# Designing a minibinder for pyocin activator protein PrtN

The target, PrtN from unclassified Planctomycetota (possibly one domain of it): MSSNSEVKSIGIIKDLAELPLGAIISEDALAKIFDRHQVSVKRAVERKELPPSVRLFGEPVWTAGTLIAHLEKRLRVAADEQTKLEKRIGELTA

The starting binder, 63 residues long: SSEELERKIEIYAKAFLFWRRRFREAVARGDSLEEVDEHFSMMIFNFALAVHYARKLAEEEAQ

Co-folded model of the target and the binder:
Amino acid sequence: MSSNSEVKSIGIIKDLAELPLGAIISEDALAKIFDRHQVSVKRAVERKELPPSVRLFGEPVWTAGTLIAHLEKRLRVAADEQTKLEKRIGELTA
Amino acid sequence: SSEELERKIEIYAKAFLFWRRRFREAVARGDSLEEVDEHFSMMIFNFALAVHYARKLAEEEAQ
């Protein structure tokens, strides 16, 4: 049986996936997803694991489109690196 | 299939919650920033996978 936290998380994930690409996501809203730890969100931006924010009336925000595009890019890079590793292992063990 | 996509969303949502709990615990213990950030990175990675499959499901259901 799925826990209450699991059900809520799946709902948030599906809602994000269906947002219009221009929808605005505040730093506070994003931090809420990641345990309300804004400092860790800022460090993740510095590490390029999250995209840079823009300012809307002085507040840091993202569009859903820039957030999703950045995440998809990182998944693609990770998949490419795994493929390269598997190919190199095959060459070394042949 | 929609069933396979729902299963993947559930898998990666569970992984996301696992790493969010590990992150919360690491912060509470006062673990190093390196350890805290490794847990946060795993959170982001699994969240990205869950969103990826949720987008695929939305696309399939729109057809």

The target's site has a hydrophobic stretch (I13, L16, I33, F34, L71, L75) and charged residues such as D35, R36, R43, R47 and E49. The binder meets it with two helices. All structures and outcomes here are computed predictions, not measurements.

## 1. L33I

The binder's L33, on helix 2, only grazes the target's R43. Does moving its branch point matter?

The variant ranks about level with the start and is set aside. I33 packs against R43, while the binder's E10 loses its hydrogen bond to target S2.

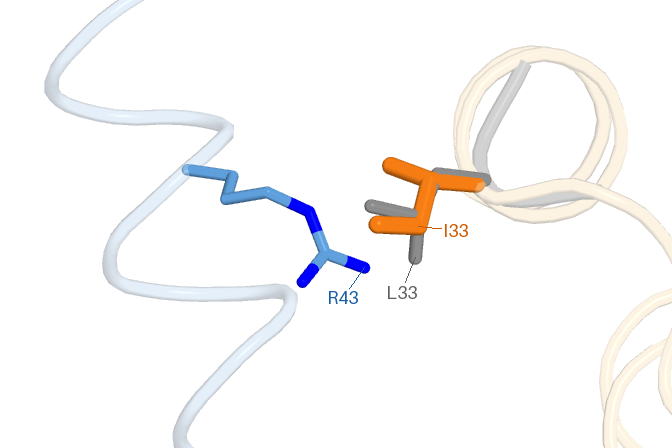
L33I beside target R43, with the old side chain gray, the new one orange and target residues blue. The close-ups each come from a single predicted structure, whose polar contacts are dashed; a bond that most other predictions lack is treated as absent in the text.

## 2. F16N

On helix 1, the binder's F16 rests against target I33 and F34. What happens with a small amide there?

The variant is predicted to bind far worse and is dropped. N16 merely brushes target S9, probably leaving uncovered the hydrophobic surface that the ring shielded.

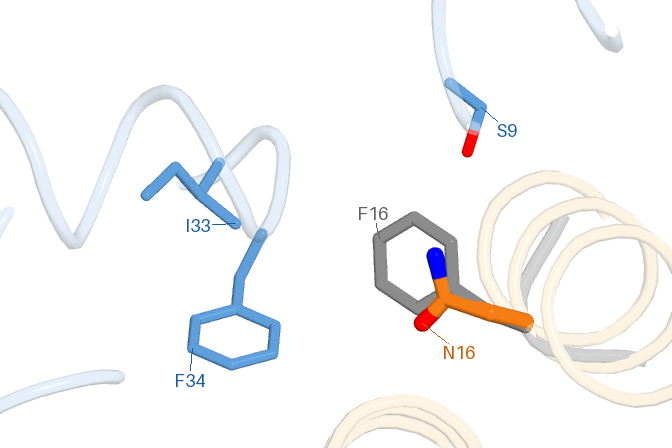
F16N with target S9, I33 and F34.

## 3. F40D

The binder's F40, on helix 2, packs against target F34, S40, V41 and A44. How does an acid fare in its place?

It ranks higher, becoming the best design so far. D40 forms salt bridges with target R36 and R47, though it sits near the like-charged E49. The binder's F23 and M43 now also touch R36. Pairing with the arginines apparently outweighs the lost packing.

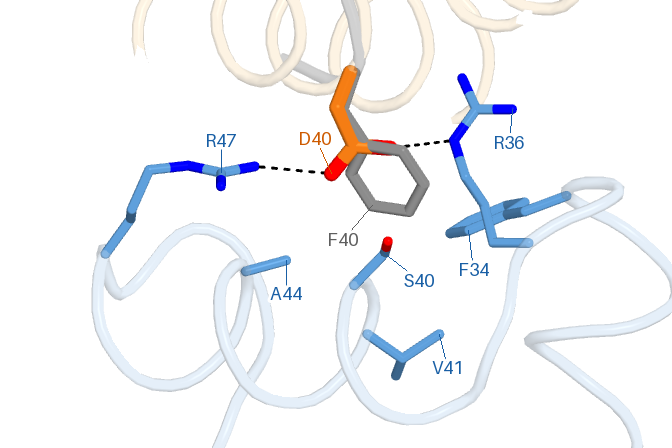
F40D among target F34, R36, S40, V41, A44 and R47.

## 4. R24K

The binder's R24, on helix 1, packs against target D35 and forms a salt bridge with it. How does lysine compare?

The ranking hardly moves, so R24 stays. K24 makes the same contacts, suggesting that either positive group serves.

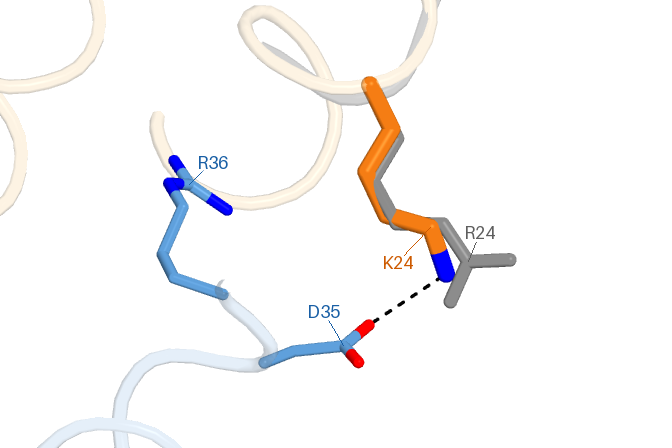
R24K near target D35 and R36.

## 5. R20Q/F23A

On helix 1, the binder's R20 hydrogen-bonds to the target's I33 backbone and lies against F34 and D35, while F23 touches target R36. What follows when both shrink?

By the model, this variant is more likely to bind, and it becomes the best design so far. Q20 hydrogen-bonds to the target's F34 backbone, and A23 still touches R36, although the binder's D40 loses its bridge to R47. Less bulk or positive charge near R36 may help, but neither change can be credited alone.

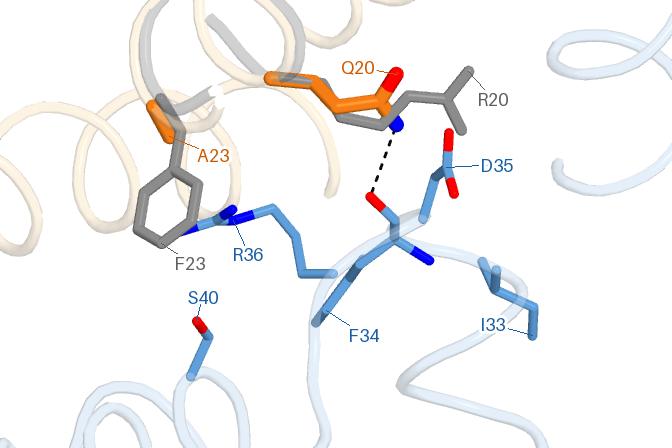
R20Q/F23A with target I33, F34, D35 and R36.

## 6. K14Y/F16Y

The binder's K14 lies against target E6, and its F16 against target F34. What does tyrosine do at both positions?

The variant ranks alongside the best design so far and is not kept. Y14 scarcely reaches E6. Y16 retains the F34 packing and hydrogen-bonds to the target's I33 backbone. Unlike asparagine, tyrosine preserves the ring, which may be what position 16 needs.

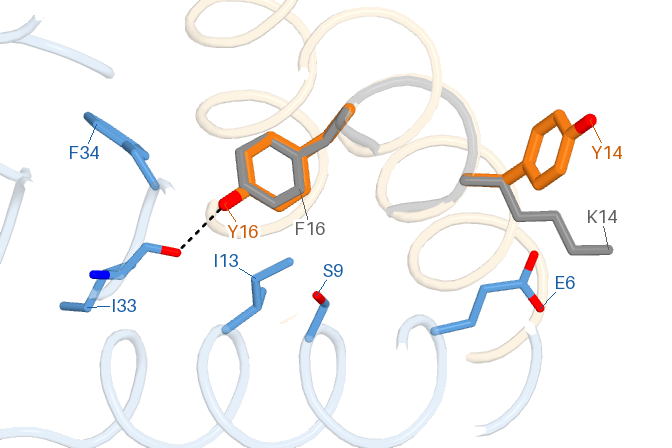
K14Y/F16Y with target E6, I33 and F34.

## 7. I44L

The binder's I44, on helix 2, packs against target F34. Is this spot sensitive to side-chain shape?

Predicted binding is essentially unchanged, and I44 remains. Leucine also packs against F34, so either hydrophobic shape seems to fit.

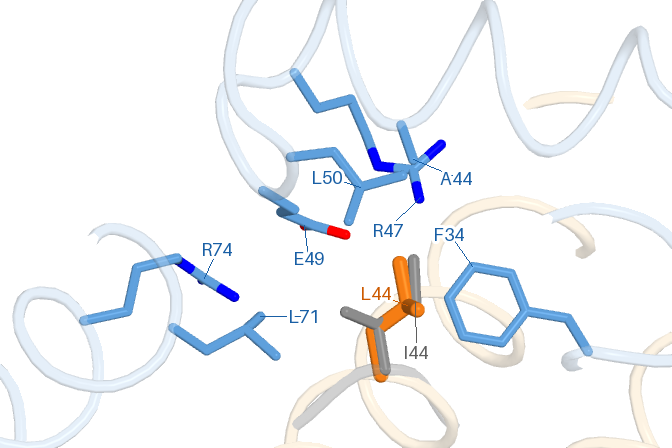
I44L with target F34, A44 and L50.

## 8. A54S

Late in helix 2, the binder's A54 touches target I13 and K14. What does adding a hydroxyl do?

The variant is neither superior nor inferior by the score, so alanine stays. S54 keeps the K14 contact but not the one with I13, at no evident cost.

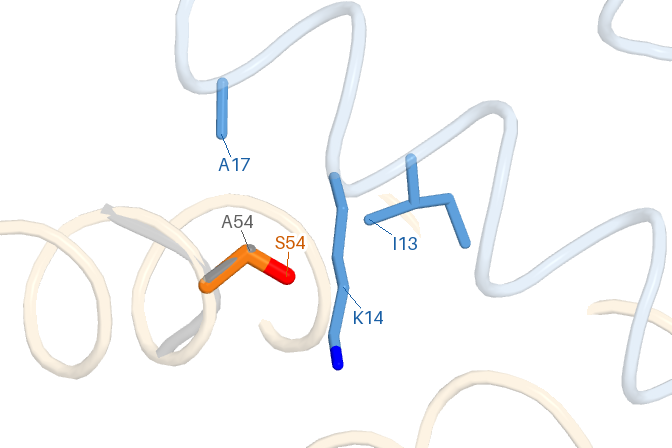
A54S with target I13, K14 and A17.

## 9. Q20R/A23Y

The binder's Q20 hydrogen-bonds to the target's F34 backbone, and A23 touches target R36. How do larger residues fare?

The variant ranks lower and is discarded. R20 hydrogen-bonds to target I33 and R36 through backbone atoms and packs against F34 and D35, while Y23 lies against R36. These contacts do not explain the decline. Still, the pair roughly reverses variant 5, so arginine at 20 together with a ring at 23 seems unfavorable.

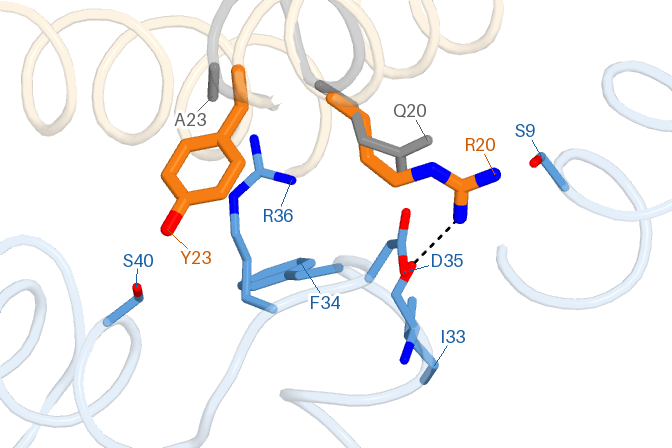
Q20R/A23Y with target I33, F34, D35 and R36.

## 10. E10R/R24K

On helix 1, the binder's E10 hydrogen-bonds to target S2, packs against I10 and sits near the like-charged E6. Binder R24 pairs with target D35. What comes of reversing one charge and conserving the other?

The ranking is much the same, and neither change is kept. R10 retains the I10 packing and K24 the D35 bridge. Removing the repulsion may simply offset losing the S2 bond.

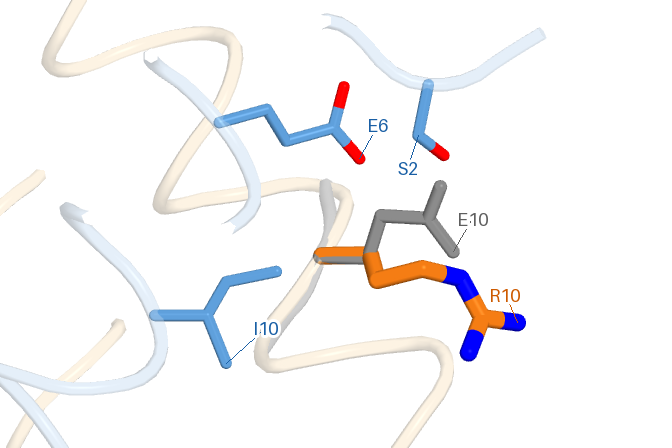
E10R with target S2, E6 and I10.

## 11. E10R/Q20R

The binder's E10 contacts target S2 and I10, and Q20 bonds to the target's F34 backbone. What if both become arginine?

This variant roughly ties with the best design so far, which stays. R10 packs against target E6 and I10, and R20 against F34 and D35. Arginine at 20 is tolerated here, hinting that tyrosine at 23 was the burden in variant 9, though E10R clouds the comparison.

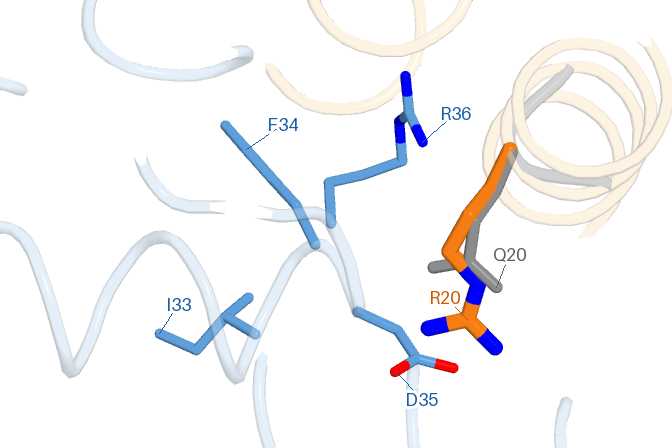
Q20R with target I33, F34, D35 and R36.

## 12. K14L

The binder's K14, on helix 1, rests against target E6. Does its charge matter?

The variant is predicted to bind about as well, and lysine is retained. L14 also packs against E6, suggesting that this contact needs no positive charge.

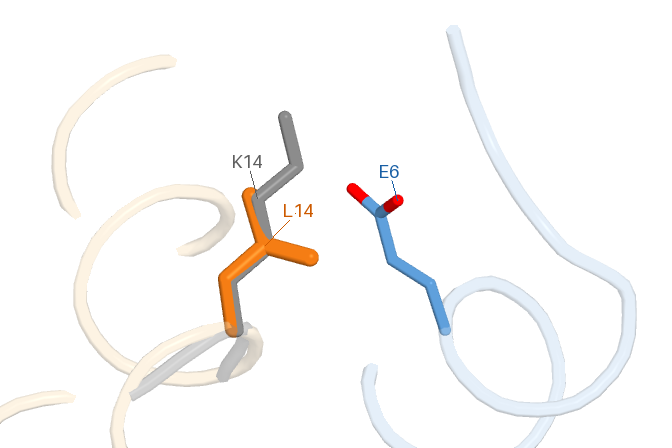
K14L beside target E6.

## 13. Q20M

The binder's Q20 offers its amide to the target's F34 backbone. What happens with a nonpolar chain of similar length?

The rank holds about steady, so Q20 stays. M20 packs against target F34 and D35, perhaps making up for the missing hydrogen bond.

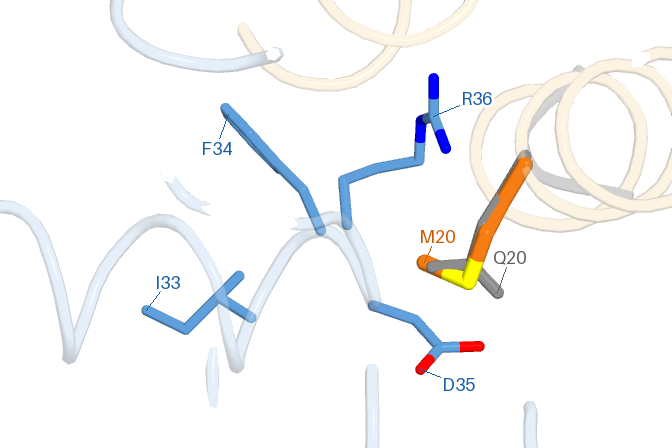
Q20M with target I33, F34, D35 and R36.

## 14. R24N

The binder's R24 forms a salt bridge with target D35. How does a short, neutral side chain compare?

By the model, binding is about equally likely, and the change is not adopted. N24 hydrogen-bonds to the target's D35 backbone and to R36, which may compensate for the bridge.

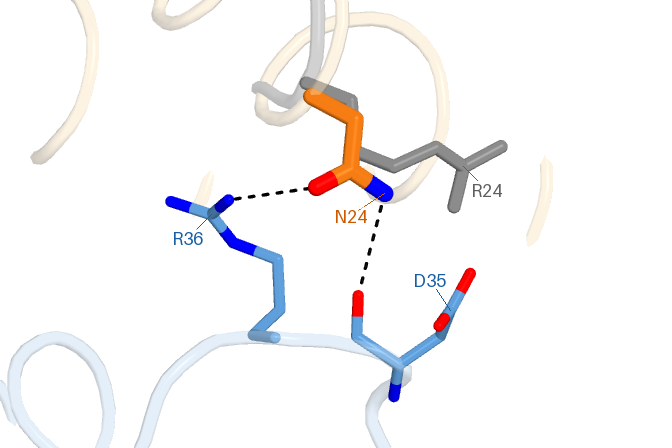
R24N with target D35 and R36.

## 15. F45D/F47Y

On helix 2, the binder's F45 packs against target L75 and A78, and F47 nestles among target I13, L16, I33, F34 and L71. What does adding polarity to both do?

The variant is inferior by the score and is dropped. D45 trades its packing for a salt bridge with target R74, and Y47 loses touch with L71. Lost hydrophobic contact or a buried hydroxyl could be responsible, but the changes cannot be separated.

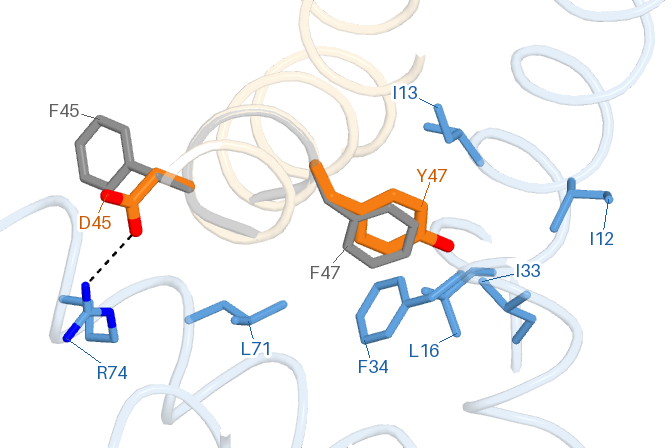
F45D/F47Y with target I13, L16, I33, F34, L71 and R74.

## 16. V27M/F45Y

The binder's V27, on helix 1, only skims target R36, while F45 lies against target L75 and A78. What do methionine and tyrosine bring?

The variant ranks no differently to speak of, and neither change is carried forward. M27 remains marginal to R36. Y45 loses A78 but keeps L75, so a ring there may suffice.

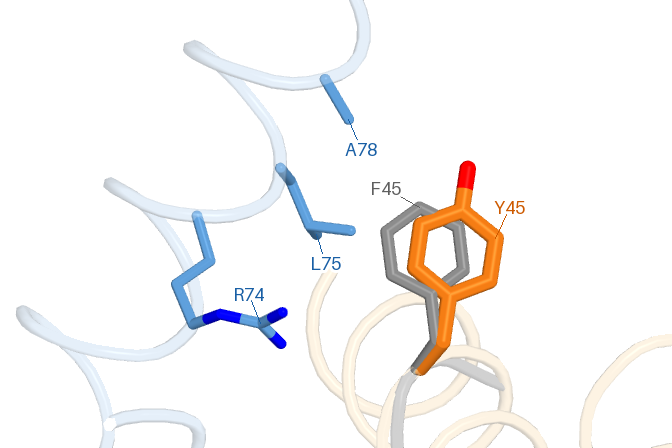
F45Y with target R74, L75 and A78.

## What the target wants

The best design overall is variant 5, which carries R20Q/F23A/F40D. It ranks far higher than the start, with a confidently predicted interface.

Its sequence: SSEELERKIEIYAKAFLFWQRRAREAVARGDSLEEVDEHDSMMIFNFALAVHYARKLAEEEAQ

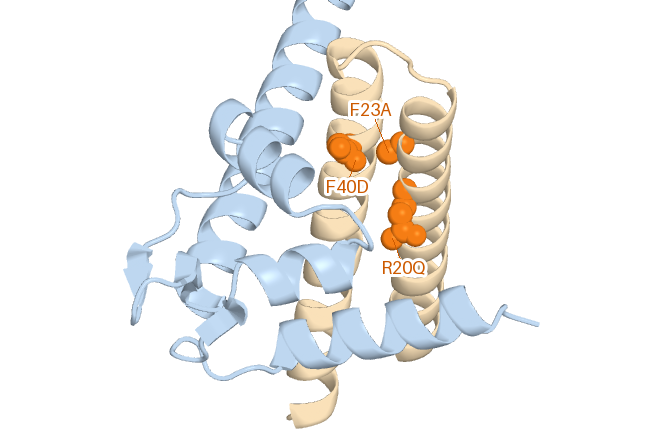
The final complex, target pale blue and binder pale orange, with side chains that differ from the start as orange spheres.

The predictions favor hydrophobic cover over the target's I13, I33, F34, L71 and L75. In the binder, that means an aromatic ring at 16, isoleucine or leucine at 44, and probably a ring at 45 and phenylalanine at 47. The binder's H52 and R55 pair with target E72, though neither was varied.

Near target R36, R43 and R47, the predictions favor acids: aspartate at binder position 40, alongside the untested D37. Glutamine or methionine at 20 suits, with alanine at 23. Binder positions 10, 14, 24, 27, 33 and 54 appear tolerant of the changes tried.

The clearest thing to avoid is a small polar residue at 16. The predictions also disfavor arginine at 20 combined with a ring at 23, and aspartate at 45 combined with tyrosine at 47.